The starting design was a nanobody of 122 residues directed against OLC1v1028073C3, a protein from Pentapetalae. It had no well-defined position on that target, so none of its three binding loops, CDR1, CDR2 and CDR3, could be assigned dependable contacts. All structures and binding effects described here were computed, and none was measured.

Starting nanobody: EVQLVESGGGLVQPGGSLTLSCAASGSTSRIKAYAWYRQAPGKKRELVAGITRGGRAYYMDSVKGRFTISRDNAKNSVYLQMNSLRAEDTAVYYCAAFLERPPDSDDDKSYWGQGTLVTVSS

Target: MGANVSTWQEPNGSSLPPSQKKPQVIAFHSSAKWKVHFEALKQTSKLIVIDFTASWCGPCRYIEPAIYEFAAKYTDVEFVKIDVDELEDVAEEFGVQAMPTFILIKQGKQLDKIVGAKKEELQKKIEKHRV

Modelled complex:
């Protein structure tokens, strides 16, 4: 029995895994769904942090806990995860050539780009642009 | 089920070249990416290069400009051309295949070869 799963569900008095809420980091597995979401966010003043990642990327897995930590801390920022193997067209559109790559965007405008698992640099840039 | 068999490792002088090959067999249609990893004695296994289904290649900084990953879809094979080899490239090299996430699972699946030894003598 190998399934040790943290399952997010609405609170209802269940004795099972923690209540599920909206994910702090939203993963997209469809270019169409990403595009709808991205266009909707252009209508807001919200900072978007796009994490371009891959299953084979060790540094991506290494920094991933920090990304979830930031998502919990900066609730006014939208964190998104895109697998470059699944959404190749989106990765190409944003010019992603190395992993991880973080792209910071407001209202459709790229504000910054961080290449590599650079936790402190990423945090500084998020704090700079979220205001 | 996917089986991966690496070949092409060996002993080479610094500055030399080697081509590693990885042949994939079994249920290969769901493979979204291949990657080469390496593990030097006493070190963690580390990514070297990855290649997507569409043929986009990605490299770690330590090998960029010296190594080239490629694939031949007709042969279900992936290659690593290694040029300008250095002593620090000495390692066991592993081929890995990464599958599309199943619709009813959050888990990615990967398959790994047995490895091929590359020794760069100083």
């Amino acid at each position: 029995m190998g399934a040790n799963v943290s399952t997010w569900q609405e609170p209802n008095g269940s004795s099972l895994p923690p209540s599920q809420k909206k994910p702090q980091v939203i993963a997209f597995h469809s270019s169409a769904k990403w595009k709808v979401h991205f266009e909707a966010l252009k209508q807001t003043s919200k900072l978007i942090v796009i994490d371009f990642t891959a299953s084979w990327c060790g540094p991506c897995r290494y920094i991933e806990p920090a990304i979830y930590e930031f998502a919990a801390k900066y609730t006014d920022v939208e964190f998104v995860k895109i697998d470059v193997d699944e959404l190749e067209d989106v990765a190409e559109e944003f010019g992603v050539q190395a992993m991880p790559t973080f792209i910071l965007i407001k209202q459709g405008k790229q504000l910054d780009k961080i290449v590599g698992a650079k936790k402190e640099e990423l945090q500084k840039k998020i704090e700079k642009h979220r205001v | 089920e996917v089986q991966l068999v690496e070949s092409g490792g060996g002993l080479v002088q610094p500055g030399g070249s080697l081509t590693l090959s990885c042949a994939a067999s079994g249920s290969t249609s769901r493979i979204k990416a291949y990657a080469w990893y390496r593990q030097a004695p006493g070190k963690k296994r580390e990514l070297v290069a990855g290649i997507t289904r569409g043929g986009r290649a990605y490299y770690m900084d330590s090998v960029k400009g010296r190594f080239t990953i490629s694939r031949d879809n007709a042969k279900n094979s992936v290659y690593l051309q290694m040029n300008s080899l250095r002593a620090e490239d000495t390692a066991v090299y592993y081929c890995a295949a990464f599958l599309e996430r199943p619709p009813d699972s959050d888990d990615d699946k990967s398959y790994w070869g047995q490895g091929t030894l590359v020794t760069v003598s100083s």

Residues are numbered sequentially along each chain, not by an antibody scheme. All substitutions were in the binder, and each design was made from the running best, initially the starting nanobody.

## Design 1: G54N + R56N + Y58I

The CDR2 substitutions G54N + R56N + Y58I gave a poorer predicted binder than the start. Amides replaced a flexible glycine and a positively charged arginine, and a branched aliphatic side chain replaced an aromatic ring. Neither nanobody could be placed reliably, so contacts did not explain the decline.

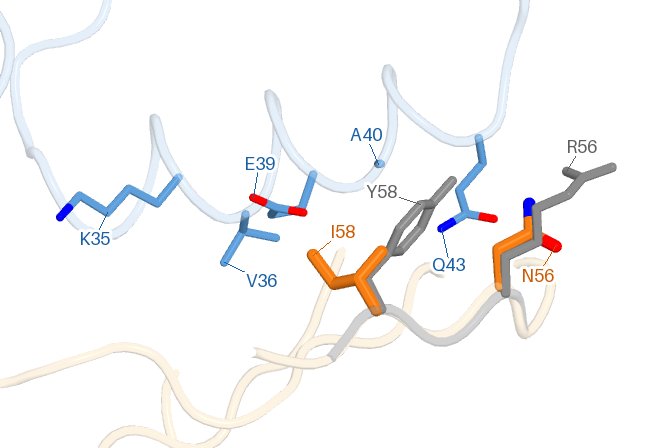
Y58I and R56N near target Lys35, Val36, Glu39 and Gln43, with the old binder laid onto the new pose, old side chains in gray, new ones in orange and target residues in blue. These views use one predicted model apiece and draw its polar contacts as dashes; the discussion ignores those that don't recur across predictions.

## Design 2: K32H + G54R

K32H + G54R ranked worse than the starting design. The pair exchanged a CDR1 lysine for a shorter, mostly neutral histidine and put a long cationic side chain in place of a CDR2 glycine. The binding mode remained uncertain, as did the share of each substitution in the result.

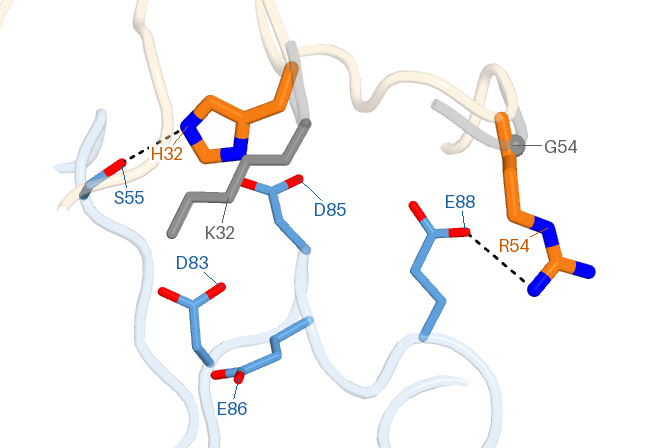
K32H and G54R with target Ser55, Asp83, Asp85, Glu86 and Glu88.

## Design 3: K32N + Y58R + F98T

With K32N + Y58R + F98T, the nanobody underperformed the start in silico. Two aromatic rings were removed, and a positive charge left CDR1 while another appeared in CDR2. There was no trustworthy interface against which to interpret these changes.

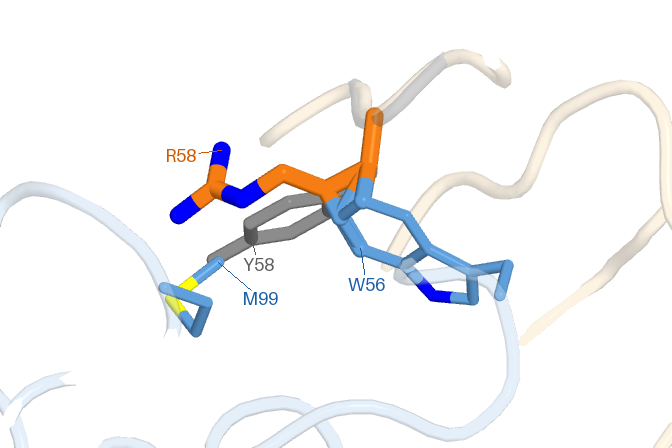
Y58R near target Trp56 and Met99, with the old binder superimposed on the new pose.

## Design 4: D107E

D107E left the ranking about the same and was not carried forward. It lengthened an acidic CDR3 side chain by one methylene group. Binder Glu107 had no consistent partner on the target, in keeping with the neutral outcome.

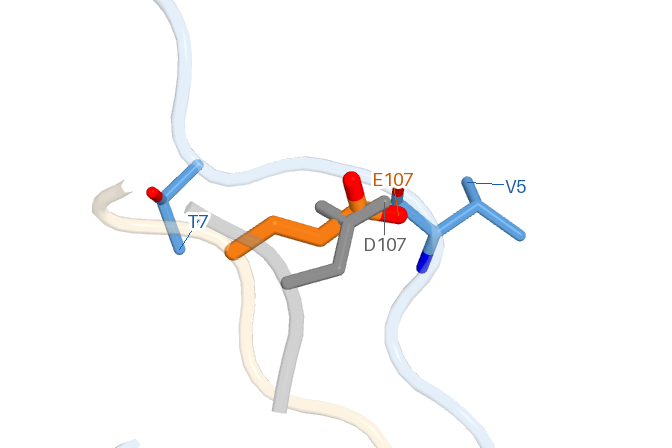
D107E with target Val5 and Thr7.

## Design 5: A35L + R53F + F98W

A35L + R53F + F98W was expected to reduce affinity relative to the start. Each loop gained hydrophobic bulk, and CDR2 also lost a charge. Such surface generally helps only where it meets a complementary patch, and no credible arrangement on the target emerged to show one.

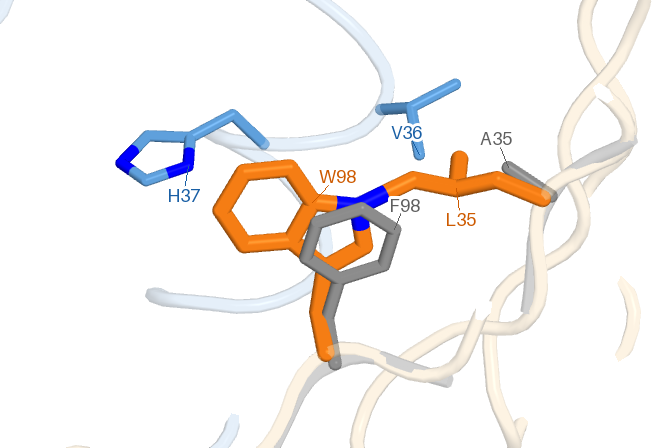
F98W and A35L near target Val36 and His37, with the old binder laid onto the new pose.

## Design 6: R56N + F98Y + R101K

R56N + F98Y + R101K ranked far better than the start and became the running best. The nanobody now had a defined position. Its Asn56 hydrogen-bonded to the backbone of target Glu88, and its Tyr98 lay against target Ser55 and Trp56, while its Lys101 made no persistent contact.

A short, neutral amide suits bonding to a nearby backbone, which made binder Asn56 a plausible contributor. This design could not separate the three substitutions, however, and R56N had not been sufficient alongside the other changes of design 1.

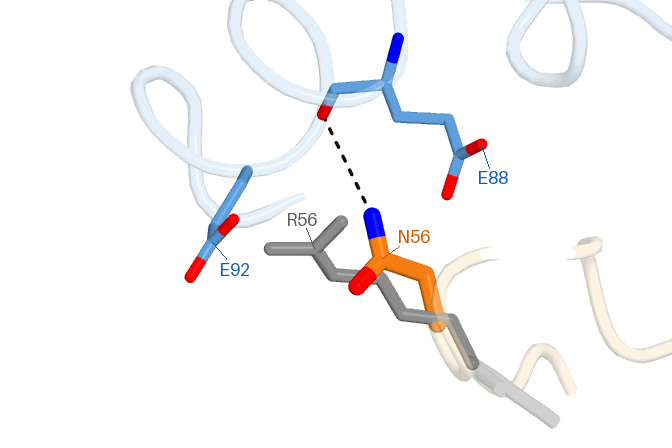
R56N with target Glu88 and Glu92.

## Design 7: K32H + N56R + D104Y

K32H + N56R + D104Y was predicted to destabilize the complex greatly. In the running best, binder Lys32 had hydrogen-bonded to target Ser55 and rested against Asp85, and binder Asn56 had engaged the target's Glu88 backbone. The variant could no longer be positioned with confidence. Since binder Asp104 had lacked a stable contact, the other two substitutions seemed the likelier causes.

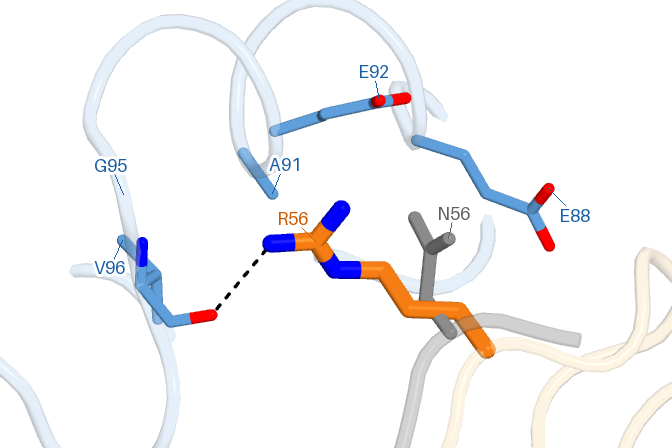
N56R with target Glu88, Ala91, Glu92 and Val96.

## Design 8: G50S + N56G + D108E

G50S + N56G + D108E produced a far poorer predicted binder than the running best, with no reliable placement. In the binder, Gly56 lacked the amide that had bonded to target Glu88, Ser50 added bulk where glycine had grazed target Trp56, and Glu108 lengthened an aspartate that had touched and hydrogen-bonded to target Ser55. The missing amide or crowding could have been responsible, but neither was tested alone here.

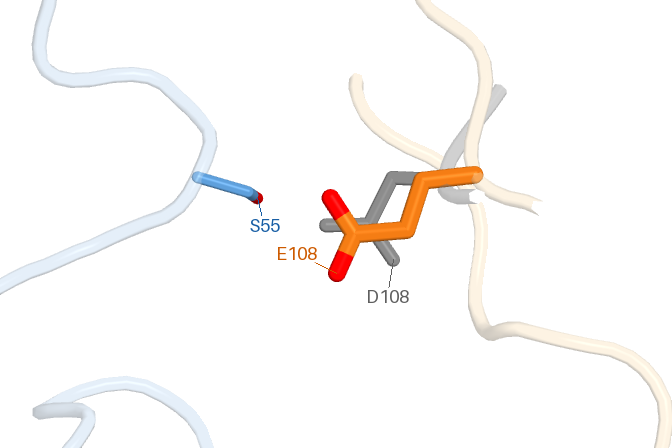
D108E beside target Ser55, with the variant laid onto the earlier design's pose.

## Design 9: Y59L

Y59L outperformed the running best in silico and was carried forward. Both tyrosine and leucine at this CDR2 position formed a backbone-to-backbone hydrogen bond with target Gln97. Because that bond used no side-chain atoms, it could survive removal of the ring, but the unchanged contact did not explain the gain.

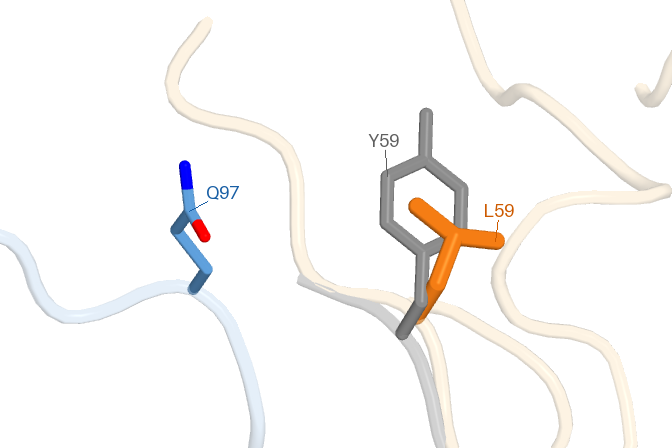
Y59L beside target Gln97.

## Design 10: A57N

A57N ranked far worse than the new running best. Binder Ala57 had only brushed target Gln97, yet with asparagine the binding mode became uncertain. So light a contact hardly accounted for the loss. The larger, polar side chain may instead have disturbed the stretch of CDR2 that presented Asn56 and Leu59 to the target.

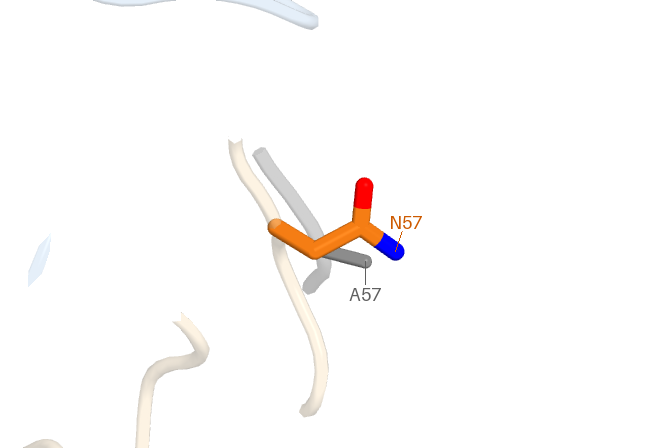
A57N, with the variant laid onto the earlier design's pose and no target residue near enough to draw.

## Design 11: G50M + R53Y + Y58I

A large reduction in affinity was expected from G50M + R53Y + Y58I, and the complex lost its defined geometry. Binder Tyr58 had nestled among target Trp56, Val84, Val96, Gln97, Ala98 and Met99, whereas binder Gly50 and Arg53 had only skimmed target Trp56 and Glu88, respectively. Isoleucine probably could not cover this largely nonpolar patch as a ring did, although the bulk of binder Met50 or Tyr53 might also have interfered.

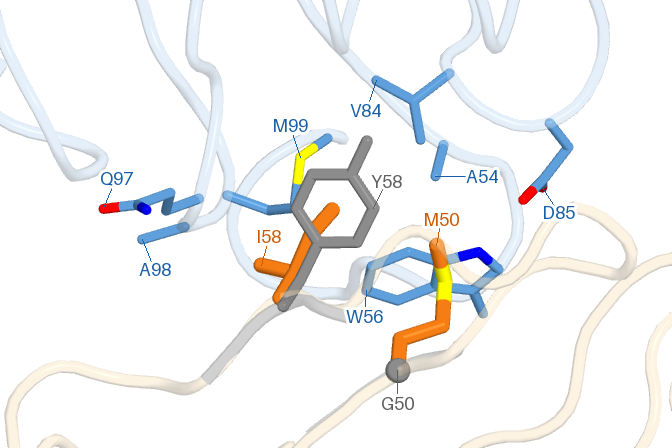
Y58I and G50M near target Trp56, Val84, Gln97, Ala98 and Met99, with the variant laid onto the earlier design's pose.

## Design 12: A35V + D108E

A35V + D108E was predicted to stabilize the complex and became the running best. Binder Val35 packed against target Trp56, which alanine had scarcely reached. Binder Glu108 hydrogen-bonded to target Ser55, where aspartate had made only marginal contact in the preceding running best. Each modest enlargement thus appeared to close a gap.

Elsewhere, binder Lys32 gained a salt bridge with target Asp85, while the framework gave up a hydrogen bond from Tyr37 to the backbone of target Gly58 and packing between Leu47 and target Pro59. The net gain belonged to the pair, but it suggested that D108E had not been the main liability in design 8.

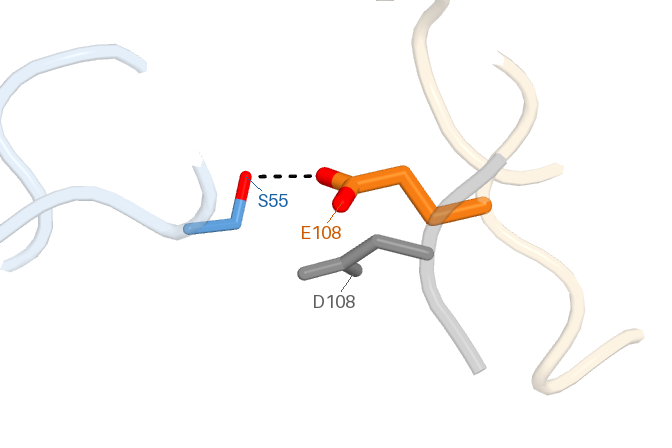
D108E with target Ser55.

## Design 13: N56L + Y58V + L59I

N56L + Y58V + L59I underperformed the running best in silico by a wide margin. Binder Leu56 could not reproduce the hydrogen bond to target Glu88 and only grazed Val84, Ala91 and Val96. Binder Val58 still met target Trp56, Ala98 and Met99, but no longer Val84, Val96 or Gln97, and binder Ile59 lacked the backbone bond to Gln97. Aliphatic side chains apparently could not replace this combination of polar anchoring and aromatic coverage.

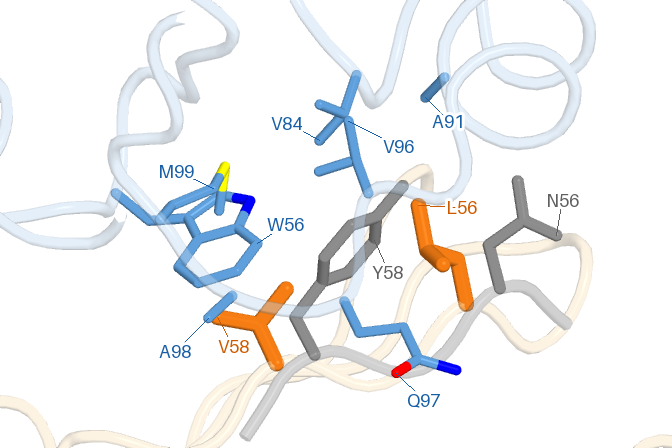
Y58V and N56L with target Trp56, Val84, Ala91, Val96, Ala98 and Met99.

## Design 14: K32H

On its own, K32H gave a far poorer predicted binder than the running best. Binder Lys32 had linked two target loops, hydrogen-bonding to Ser55 while packing and forming a salt bridge with Asp85. With histidine, no dependable orientation remained, probably because the ring offered neither lysine's reach nor its steady positive charge.

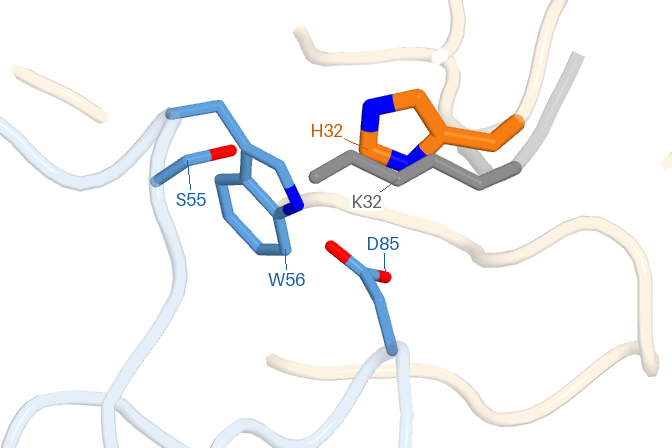
K32H with target Ser55, Trp56 and Asp85.

## Design 15: N56R

N56R, a return to the starting residue, ranked far worse than the running best. Binder Arg56 lay against target Glu92 and bonded to the backbone of Val96 instead of Glu88. Meanwhile, binder Lys32 lost its salt bridge with target Asp85, and binder Thr52 its packing against target Val84 and Asp85. Accommodating the long arginine seemed to unsettle the wider interface despite the nearby acidic residues, which supported a substantial role for R56N in design 6.

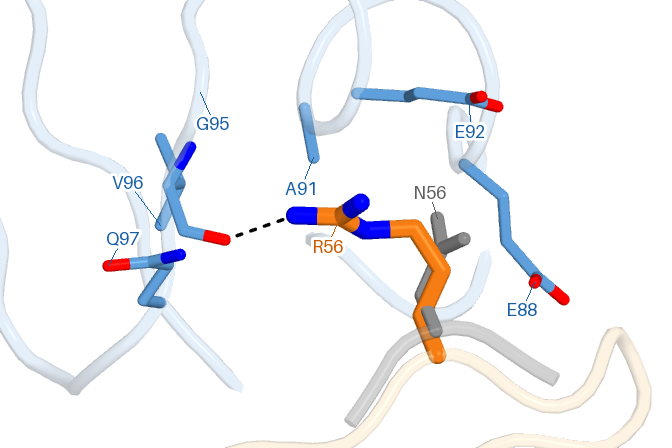
N56R among target Glu88, Glu92, Val96 and Gln97.

## Design 16: Y98F

Y98F left predicted binding essentially unchanged, and the running best kept its tyrosine. Either ring rested against target Trp56, so the hydroxyl group appeared dispensable. By inference, F98Y had probably contributed little to design 6.

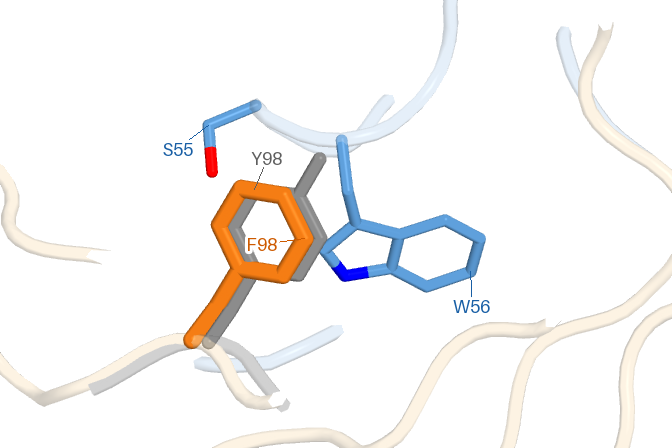
Y98F with target Ser55 and Trp56.

## Design 17: R53N + Y98M + E108H

R53N + Y98M + E108H was expected to reduce affinity sharply, and its position on the target was unresolved. The binder gave up the ring beside target Trp56, the carboxylate bonded to target Ser55, and an arginine in glancing contact with target Glu88. The first two losses looked more consequential, although their effects were not separated.

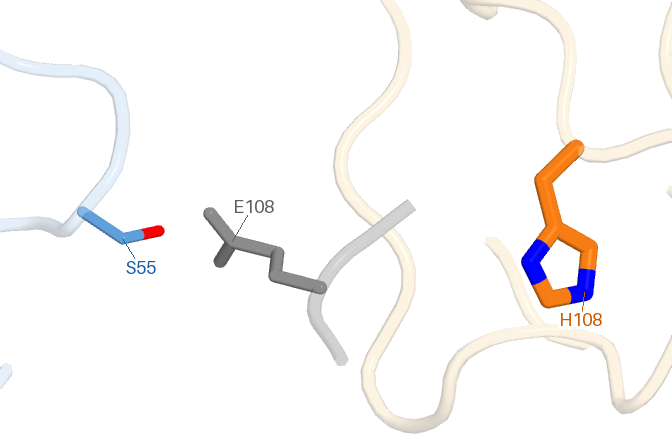
E108H beside target Ser55, with the variant superimposed on the earlier design's pose.

## Design 18: K32R + L59I

K32R + L59I ranked worse than the running best. Binder Arg32 preserved lysine's interactions with target Ser55 and Asp85, including the salt bridge, and binder Ile59 kept the backbone bond to target Gln97. The contacts therefore left the decline unexplained, although the broader guanidinium group or the branching of isoleucine near the backbone may have fitted less well.

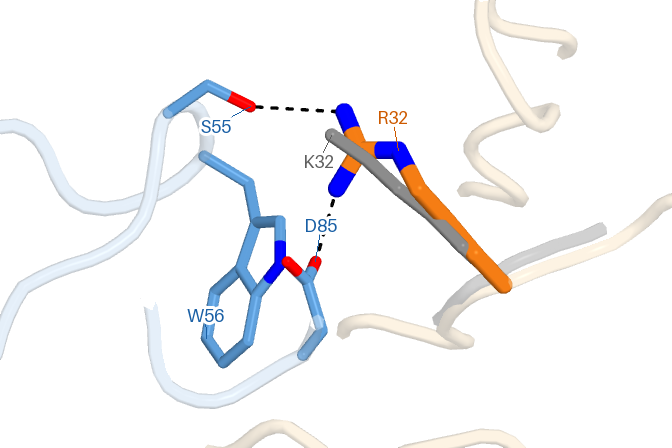
K32R with target Ser55, Trp56 and Asp85.

## The final design and its interface

The overall best was design 12, which carried A35V + R56N + Y59L + F98Y + R101K + D108E. It was a far better predicted binder than the start, and its interface was modelled with confidence.

Final nanobody: EVQLVESGGGLVQPGGSLTLSCAASGSTSRIKAYVWYRQAPGKKRELVAGITRGGNAYLMDSVKGRFTISRDNAKNSVYLQMNSLRAEDTAVYYCAAYLEKPPDSDDEKSYWGQGTLVTVSS

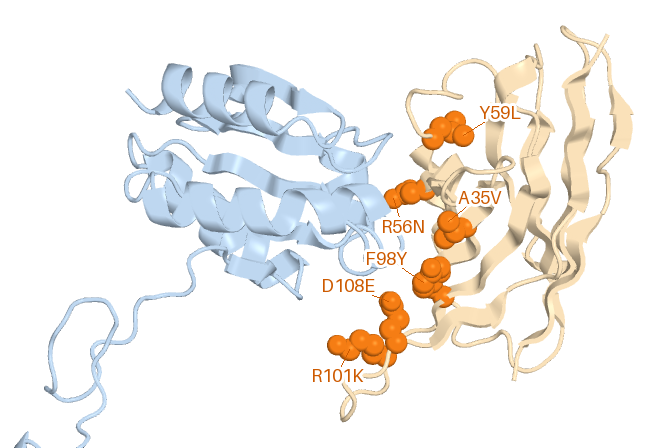
The whole final complex, with the target in pale blue, the binder in pale orange and side chains that differ from the start as orange spheres.

The predictions favored a binder that surrounded target Trp56 with nonpolar surface. Binder Ala33, Val35, Leu47, Tyr58 and Tyr98 supplied it, with phenylalanine serving about equally at position 98, while binder Tyr37 bonded to the tryptophan's backbone. The broad ring of binder Tyr58 also covered target Val84 and Val96 through Met99. Every design that replaced it ranked worse, though always with other substitutions present.

Around this core, the predictions favored polar groups of the right length: lysine at binder position 32 for target Ser55 and Asp85, asparagine at 56 for the target's Glu88 backbone and, in combination with Val35, glutamate at 108 for target Ser55. Binder Thr52 and the backbone of Gly54 also bonded to target Glu88. Leucine was preferred at binder position 59, whose backbone paired with that of target Gln97.

The clearest binder residues to avoid were histidine at 32, arginine at 56 and asparagine in place of Ala57, each of which alone caused a large predicted loss. Combined substitutions argued more tentatively against enlarging Gly50 or removing the rings at 58 and 98. Overall, the predictions favored aromatic and compact aliphatic side chains around the target's tryptophan, flanked by a long cationic side chain at its Asp85 and a short amide at its Glu88 backbone.